The target is UPF0235 protein AUJ68_02395 from Candidatus Woesearchaeota.

Target sequence: MAKLSGRRFAIMARPGASKTMLLGYDEARKAFRVAIAAPPDKGKANVELEQFLSKFLGAKVRVVAGASSRKKMLELSG

Starting nanobody, numbered sequentially along the chain: QVQLQESGGGLVQAGGSLRLSCAASGQTEGLHGMGWFRQAPGKEREFVALIKKIGGKKYYADSVQGRFTISRDNAETTVYLQMNSLKPEDTAVYYCAALWSPDWREGGIIVYWGQGTQVTVSS

Predicted complex (target, then binder):
């Protein structure tokens, strides 16, 4: 039972934006498009993304795959 | 598994109003939230509004803030989008979206989409 506590989803990150916000949905990649108000530095963008999505979803969210890429996999903590 | 049924689209003059509805059925205990996206011809599908299941917090795209209001019924399985002060730029197919999770075995958030309902705003 490897996935007892996790719920995962994908996002396509657009760092370097003036404002962090949900932009839309990428059908081909099955991922939400999210603008990130942080430089493309993976550490800063990932922290901003996690904070935004945690507030947006009302649950803790962590990047679990794709930390260095535009397509990132996130997991909700339950 | 969740099925979505949309209604309420149509043709309206600029400045007018429309109300969209979307009813979810099936395994609705897995819902995390419901909302609306829209897609104009030749453009990517863009976020419009979402209401969270837990707590009912509402989120809007900047382009609709102050003009559109998302709400839900008491059972939290039907969502509505009240669209006021409509502009020609709001013309699009509007898709209901449900953020849903199956049981915990294969964790993940699945997005279910309705078939879409056309909203056309004439000047």
């Amino acid at each position: 039972m490897a996935k007892l506590s996790g719920r995962r989803f994908a996002i396509m990150a657009r760092p370097g934006a003036s404002k962090t916000m949900l932009l839309g949905y990428d059908e081909a990649r099955k991922a939400f498009r999210v603008a990130i108000a942080a430089p493309p530095d993976k550490g800063k963008a990932n922290v901003e993304l996690e904070q935004f999505l945690s507030k947006f979803l009302g649950a803790k969210v962590r990047v679990v795959a794709g930390a260095s890429s535009r397509k990132k996999m996130l997991e909700l903590s339950g | 598994q969740v099925q979505l049924q949309e209604s309420g689209g149509g043709l309206v003059q600029a400045g007018g109003s429309l109300r969209l509805s979307c009813a979810a059925s099936g395994q609705t205990e897995g819902l995390h939230g419901m909302g609306w996206f829209r897609q104009a011809p030749g453009k990517e599908r863009e976020f419009v509004a979402l209401i969270k299941k837990i707590g009912g917090k509402k989120y809007y795209a900047d382009s609709v803030q102050g003009r559109f209001t998302i709400s839900r019924d008491n059972a939290e399985t039907t969502v509505y989008l009240q669209m006021n002060s409509l502009k020609p730029e709001d013309t699009a197919v509007y898709y209901c979206a449900a953020l849903w999770s199956p049981d915990w075995r294969e964790g993940g958030i699945i997005v279910y989409w309705g078939q879409g309902t056309q909203v056309t705003v004439s000047s």

Every structure and binding effect here is a computed prediction, not a measurement.

## Positions 106 and 109

Do the binder mutations p.Glu106Pro and p.Ile109Glu raise binding, lower it or leave it unchanged? Predicted binding rises sharply, and both are kept.

In the CDR3 loop, position 109 trades contacts with target Arg8, Phe9 and Leu76 for a backbone hydrogen bond to target Arg7, which Pro106 grazes. The binder shifts, bringing its His32 against target Phe56 and Leu57, and its Ile110 onto target Phe9. Neither mutation can take sole credit.

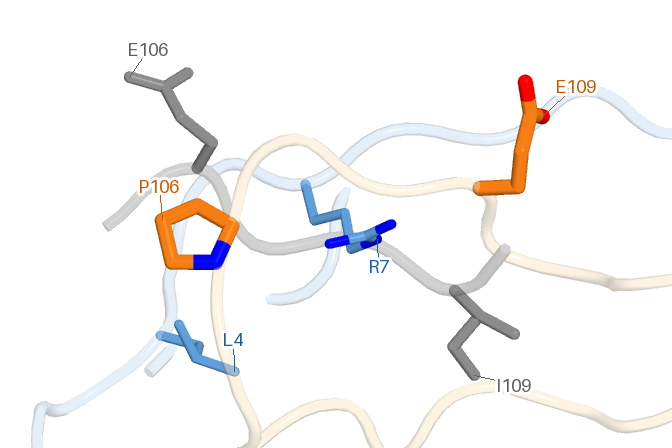
Mutations p.Glu106Pro and p.Ile109Glu near target Leu4 and Arg7, overlaid in the new pose, with old side chains gray, new ones orange and target residues blue. Each close-up shows one of several predicted models, with close polar atoms joined by dashes; only those that persist from model to model count as bonds in the text.

## Position 50

Is p.Leu50Pro bad news? Yes, predicted binding suffers badly.

Leu50, in the binder's CDR2, rests against target Phe56, and with proline no reliable complex emerges. Proline may both remove that hydrophobic contact and distort the backbone.

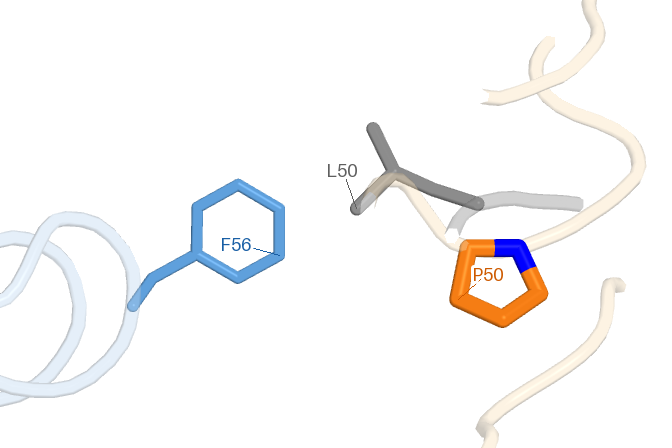
Mutation p.Leu50Pro beside target Phe56, overlaid on the earlier pose.

## Position 103

True or false: p.Asp103Phe beats the best design so far? False, they are predicted to tie.

Binder Asp103 only brushes the target's N-terminus. Phenylalanine settles against target Leu4 and Ala59, but the added contact brings no evident benefit.

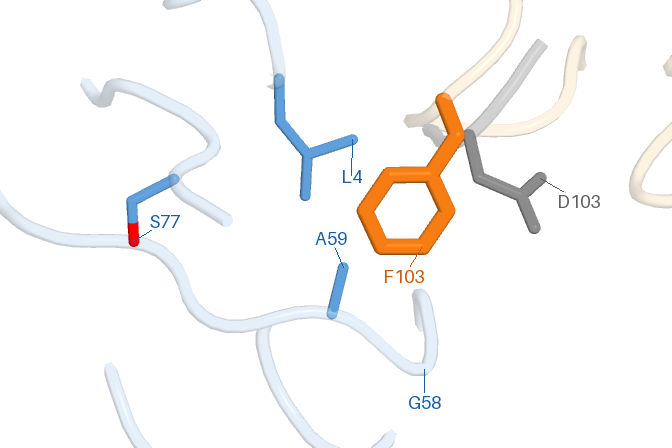
Mutation p.Asp103Phe with target Leu4, Gly58, Ala59 and Ser77.

## Positions 59 and 105

Which way do p.Tyr59Trp and p.Arg105Ile move binding? Far down, in the prediction.

This candidate has no dependable pose. Binder Tyr59 lies against target Phe56 while binder Arg105 has no steady partner, so the bulkier ring at 59 is the likelier, though unproven, culprit.

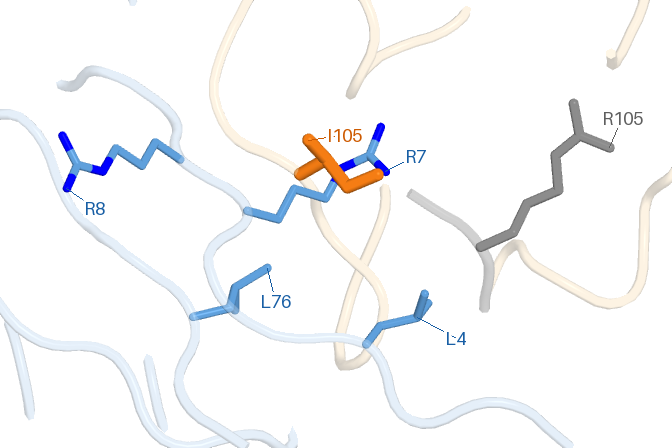
Mutation p.Arg105Ile with target Leu4, Arg7, Arg8 and Leu76, overlaid on the earlier pose.

## Positions 50 and 109

Do p.Leu50Met and p.Glu109Asp spell trouble? No, modelled binding stays about level, though neither is kept.

Methionine, hydrophobic like leucine, preserves the contact with target Phe56. Binder position 109 exchanges its bond to target Arg7 for a salt bridge with target Lys30, while binder His32 loses a hydrogen bond.

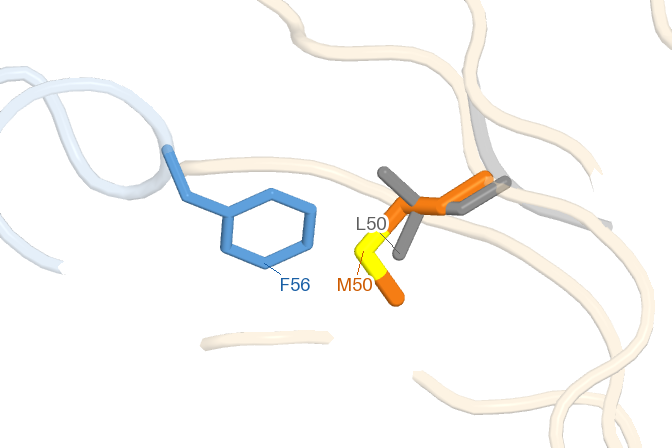
Mutation p.Leu50Met beside target Phe56.

## Positions 105 and 111

Would a candidate with p.Arg105His and p.Val111Leu come out ahead? No, it is expected to bind less well.

Binder His105 gains a backbone hydrogen bond to target Arg7, and Leu111 still meets target Phe32. However, binder Phe37 loses that same ring, and binder His32 leaves target Phe56 and Leu57. The larger leucine may crowd its neighbors.

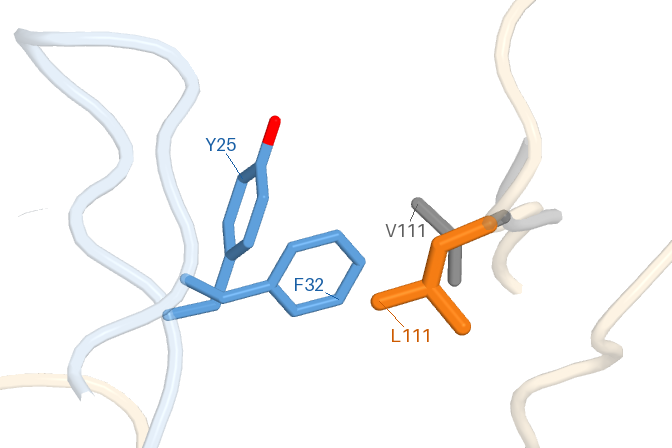
Mutation p.Val111Leu with target Tyr25 and Phe32.

## Positions 50 and 108

Is binding stronger, weaker or the same with p.Leu50Glu and p.Gly108Val? It is predicted to be much weaker.

No convincing complex forms. Glutamate puts a charge where leucine meets target Phe56, and valine may strain a backbone that hydrogen-bonds to target Arg7. Either could be responsible.

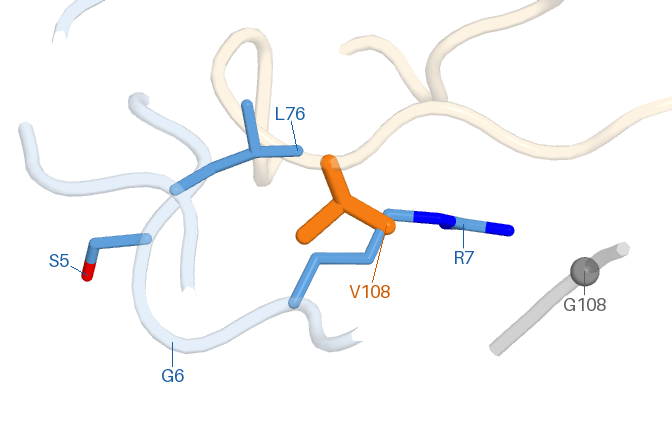
Mutation p.Gly108Val with target Ser5, Gly6, Arg7 and Leu76, overlaid on the earlier pose.

## Aspartate at 104

Does p.Trp104Asp hurt? Yes, computed binding drops steeply.

Binder Trp104 only skims target Ala2 and Leu4, yet with aspartate the pose becomes uncertain. Such light contacts do not explain the loss.

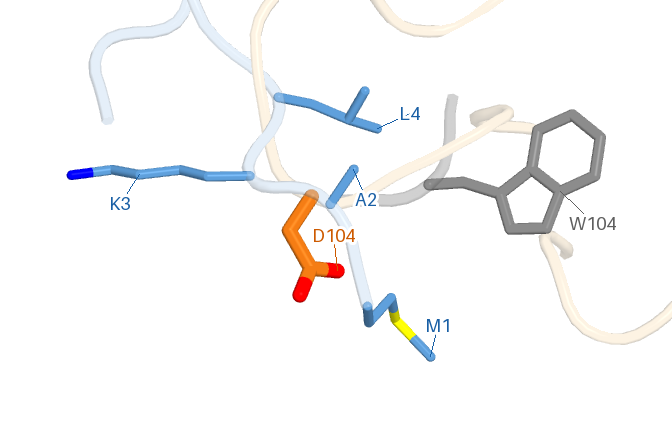
Mutation p.Trp104Asp with target Met1 through Leu4, overlaid on the earlier pose.

## Position 107

True or false: p.Gly107Pro improves binding? False, the prediction is a draw.

Neither residue at this CDR3 position holds on to the target. Binder His32 loses its hydrogen bond to target Phe56, apparently at little cost.

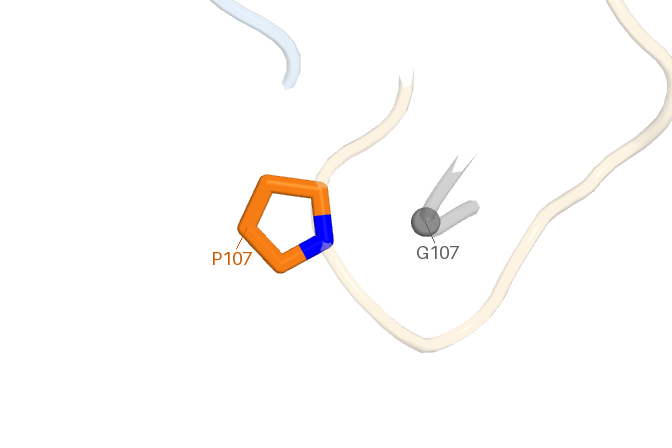
Mutation p.Gly107Pro, with no target residue close enough to draw.

## Leucine at 104

What does p.Trp104Leu do to binding? It greatly reduces it, as modelled.

Leucine finds no steady partner. Binder Arg105 and Pro106 pick up contacts, but His32 leaves target Phe56 and Leu57, and Ile110 leaves target Phe9. In this design, tryptophan may help arrange the loop.

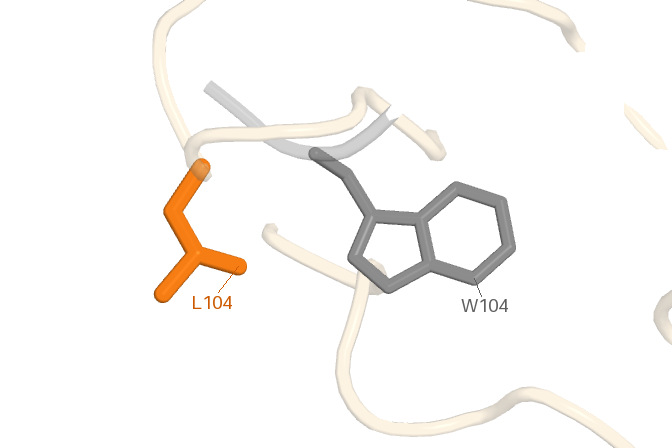
Mutation p.Trp104Leu, overlaid in the new pose, with no target residue close enough to draw.

## Positions 103 and 107

Are p.Asp103Glu and p.Gly107Thr bad news? No, they are predicted to be neutral.

Binder position 103 gives up only faint contact with the target's N-terminus, and 107 still has no partner, so there seems little to lose.

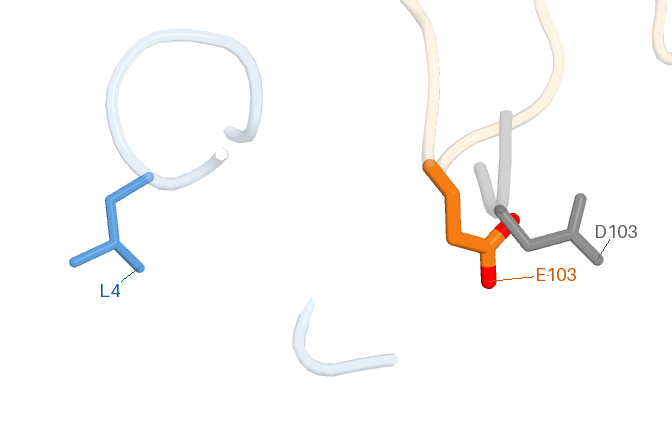
Mutation p.Asp103Glu near target Leu4.

## Position 33

Would p.Gly33Met outperform the best design so far? Yes, predicted binding improves, and the mutation is carried forward.

Glycine in the binder's CDR1 has no side chain to offer. Methionine reaches target Phe56, joining binder Leu50 and Tyr59 and probably burying more of that hydrophobic ring.

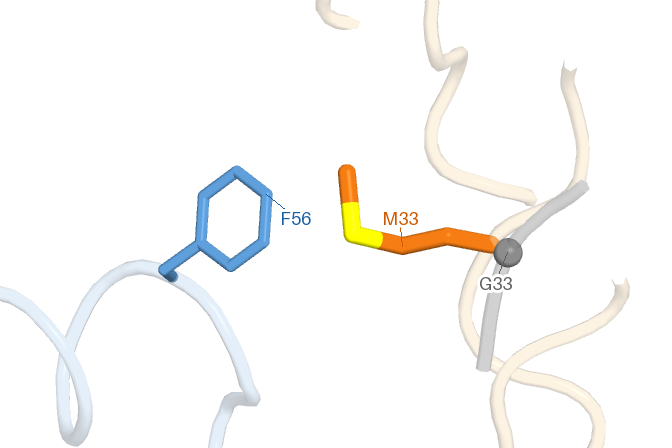
Mutation p.Gly33Met beside target Phe56.

## Positions 32 and 104

Do p.His32Phe and p.Trp104Leu push binding up, down or nowhere? Expected binding hardly moves, and neither is adopted.

Binder position 32 loses its hydrogen bonds to the backbone of target Phe56 and Leu57. Position 104 leaves target Met1 and brushes target Leu4 and Arg7. Leu104 is costly on the earlier design, so binder Met33 or Phe32 may cushion it here, though the contacts do not show how.

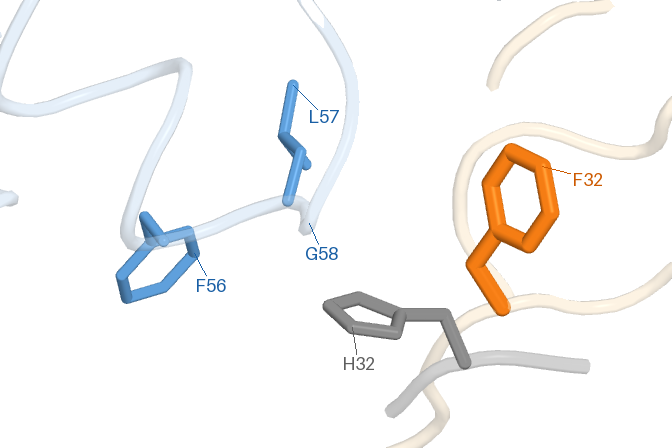
Mutation p.His32Phe with target Phe56, Leu57 and Gly58.

## Positions 52 and 111

Is there a price for p.Lys52Phe and p.Val111Gln? Yes, a heavy one in predicted binding.

The candidate cannot be placed reliably. Phenylalanine cannot replace lysine's hydrogen bond to the backbone of target Lys55, and glutamine brings a polar group to where valine meets target Tyr25 and Phe32. Both plausibly contribute.

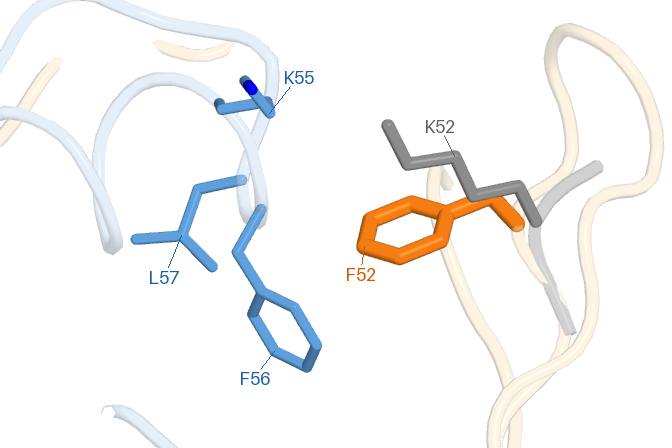
Mutation p.Lys52Phe with target Lys55, Phe56 and Leu57, overlaid on the earlier pose.

## Positions 52 and 101

True or false: p.Lys52Arg with p.Ser101Leu takes the lead? True, modelled binding rises, and both stay.

Arginine, rich in hydrogen-bond donors, reaches the backbone of target Phe56 as well as Lys55. Binder position 101 goes from grazing target Leu57 and Gly58 to nestling against target Leu4. The pose also shifts, so the credit cannot be divided.

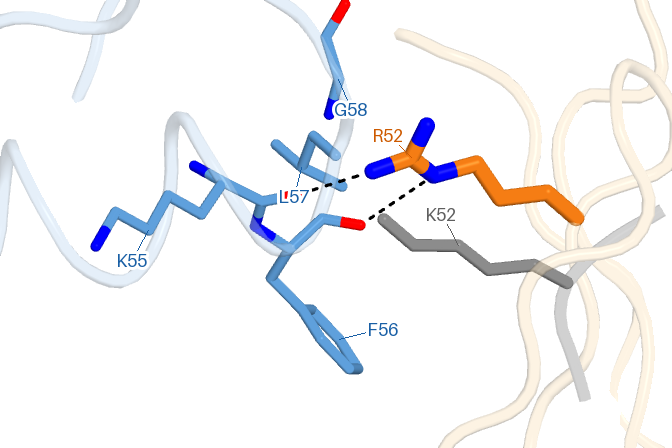
Mutation p.Lys52Arg with target Lys55 through Gly58.

## Positions 52 and 59

How does binding respond to p.Arg52Ser and p.Tyr59Asp? It is predicted to fall a long way.

Both binder positions lose their hydrogen bonds to the backbone of target Lys55 and Phe56, although Asp59 still touches the latter. The shorter side chains presumably cannot supply donors at this helix end.

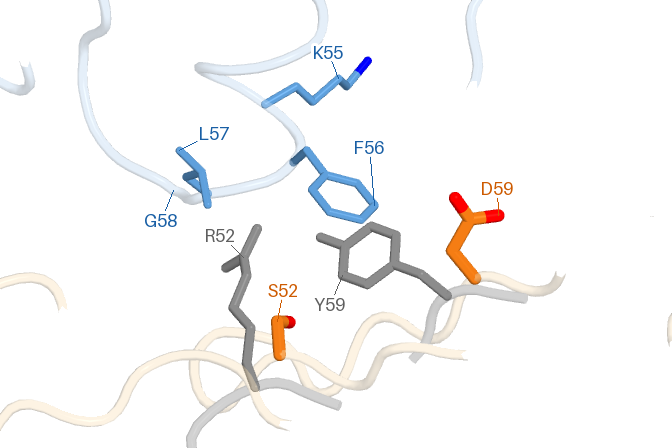
Mutations p.Arg52Ser and p.Tyr59Asp with target Lys55 through Gly58.

## Positions 104 and 111

Do p.Trp104Phe and p.Val111Gly set the design back? Yes, computed binding weakens.

Binder position 104 loses target Arg7, and 111 loses target Tyr25 and Phe32. Glycine probably leaves a gap beside those rings, though its effect is not isolated.

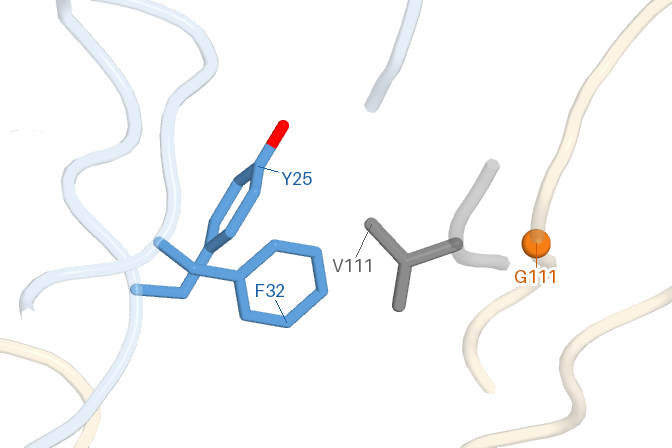
Mutation p.Val111Gly with target Tyr25 and Phe32.

## Position 102

Would p.Pro102Arg beat the best design so far? Yes, it is predicted to bind better and is kept.

Proline sits against target Arg7, Arg8 and Phe9, whereas arginine lies against target Leu4 and Leu76. Binder Leu101 gains target Phe9, and binder Gly108 and Ile110 engage target Arg7. With no new salt bridge, the benefit may come from letting CDR3 resettle.

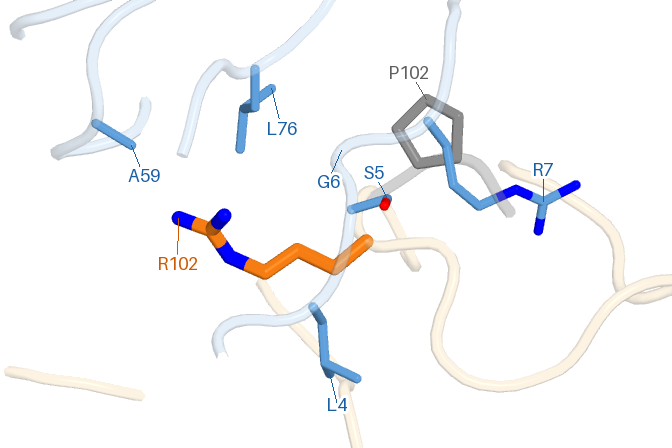
Mutation p.Pro102Arg with target Leu4, Arg7, Leu76 and their neighbors, overlaid in the new pose.

## What the target wants

The best design overall carries p.Gly33Met, p.Lys52Arg, p.Ser101Leu, p.Pro102Arg, p.Glu106Pro and p.Ile109Glu, and is predicted to bind far better than the start.

Its sequence: QVQLQESGGGLVQAGGSLRLSCAASGQTEGLHMMGWFRQAPGKEREFVALIRKIGGKKYYADSVQGRFTISRDNAETTVYLQMNSLKPEDTAVYYCAALWLRDWRPGGEIVYWGQGTQVTVSS

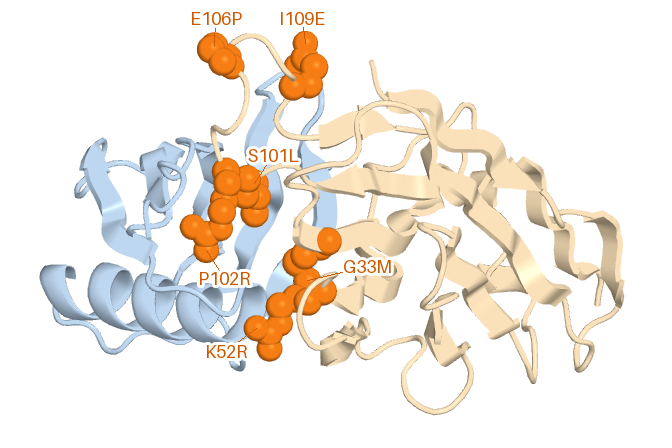
The whole final complex, with the target pale blue, the binder pale orange and mutated side chains as orange spheres.

The predictions favor surrounding target Phe56 with hydrophobic binder side chains: methionine at 33, leucine or methionine at 50, and tyrosine at 59. They also favor long hydrogen-bond donors at this helix end, as in binder Tyr59 and Arg52, although the arginine ends up resting against target Leu57.

In CDR3, they favor Leu101 and Arg102 covering target Leu4, Phe9 and Leu76, backbone hydrogen bonds to target Arg7, and the pairing of Pro106 with Glu109. A compact valine at 111 suits target Phe32. The binder's unmutated framework also grips the target's strands, through aromatic Phe37, Phe47 and Trp113 and charged Glu44 and Arg45.

Binder positions 103 and 107 tolerate change without gain, while replacing Trp104 is risky despite its modest contacts. The predictions disfavor proline at 50 and, on the evidence of paired mutations only, a charge at 50, phenylalanine or serine at 52, and departures from Tyr59 or Val111.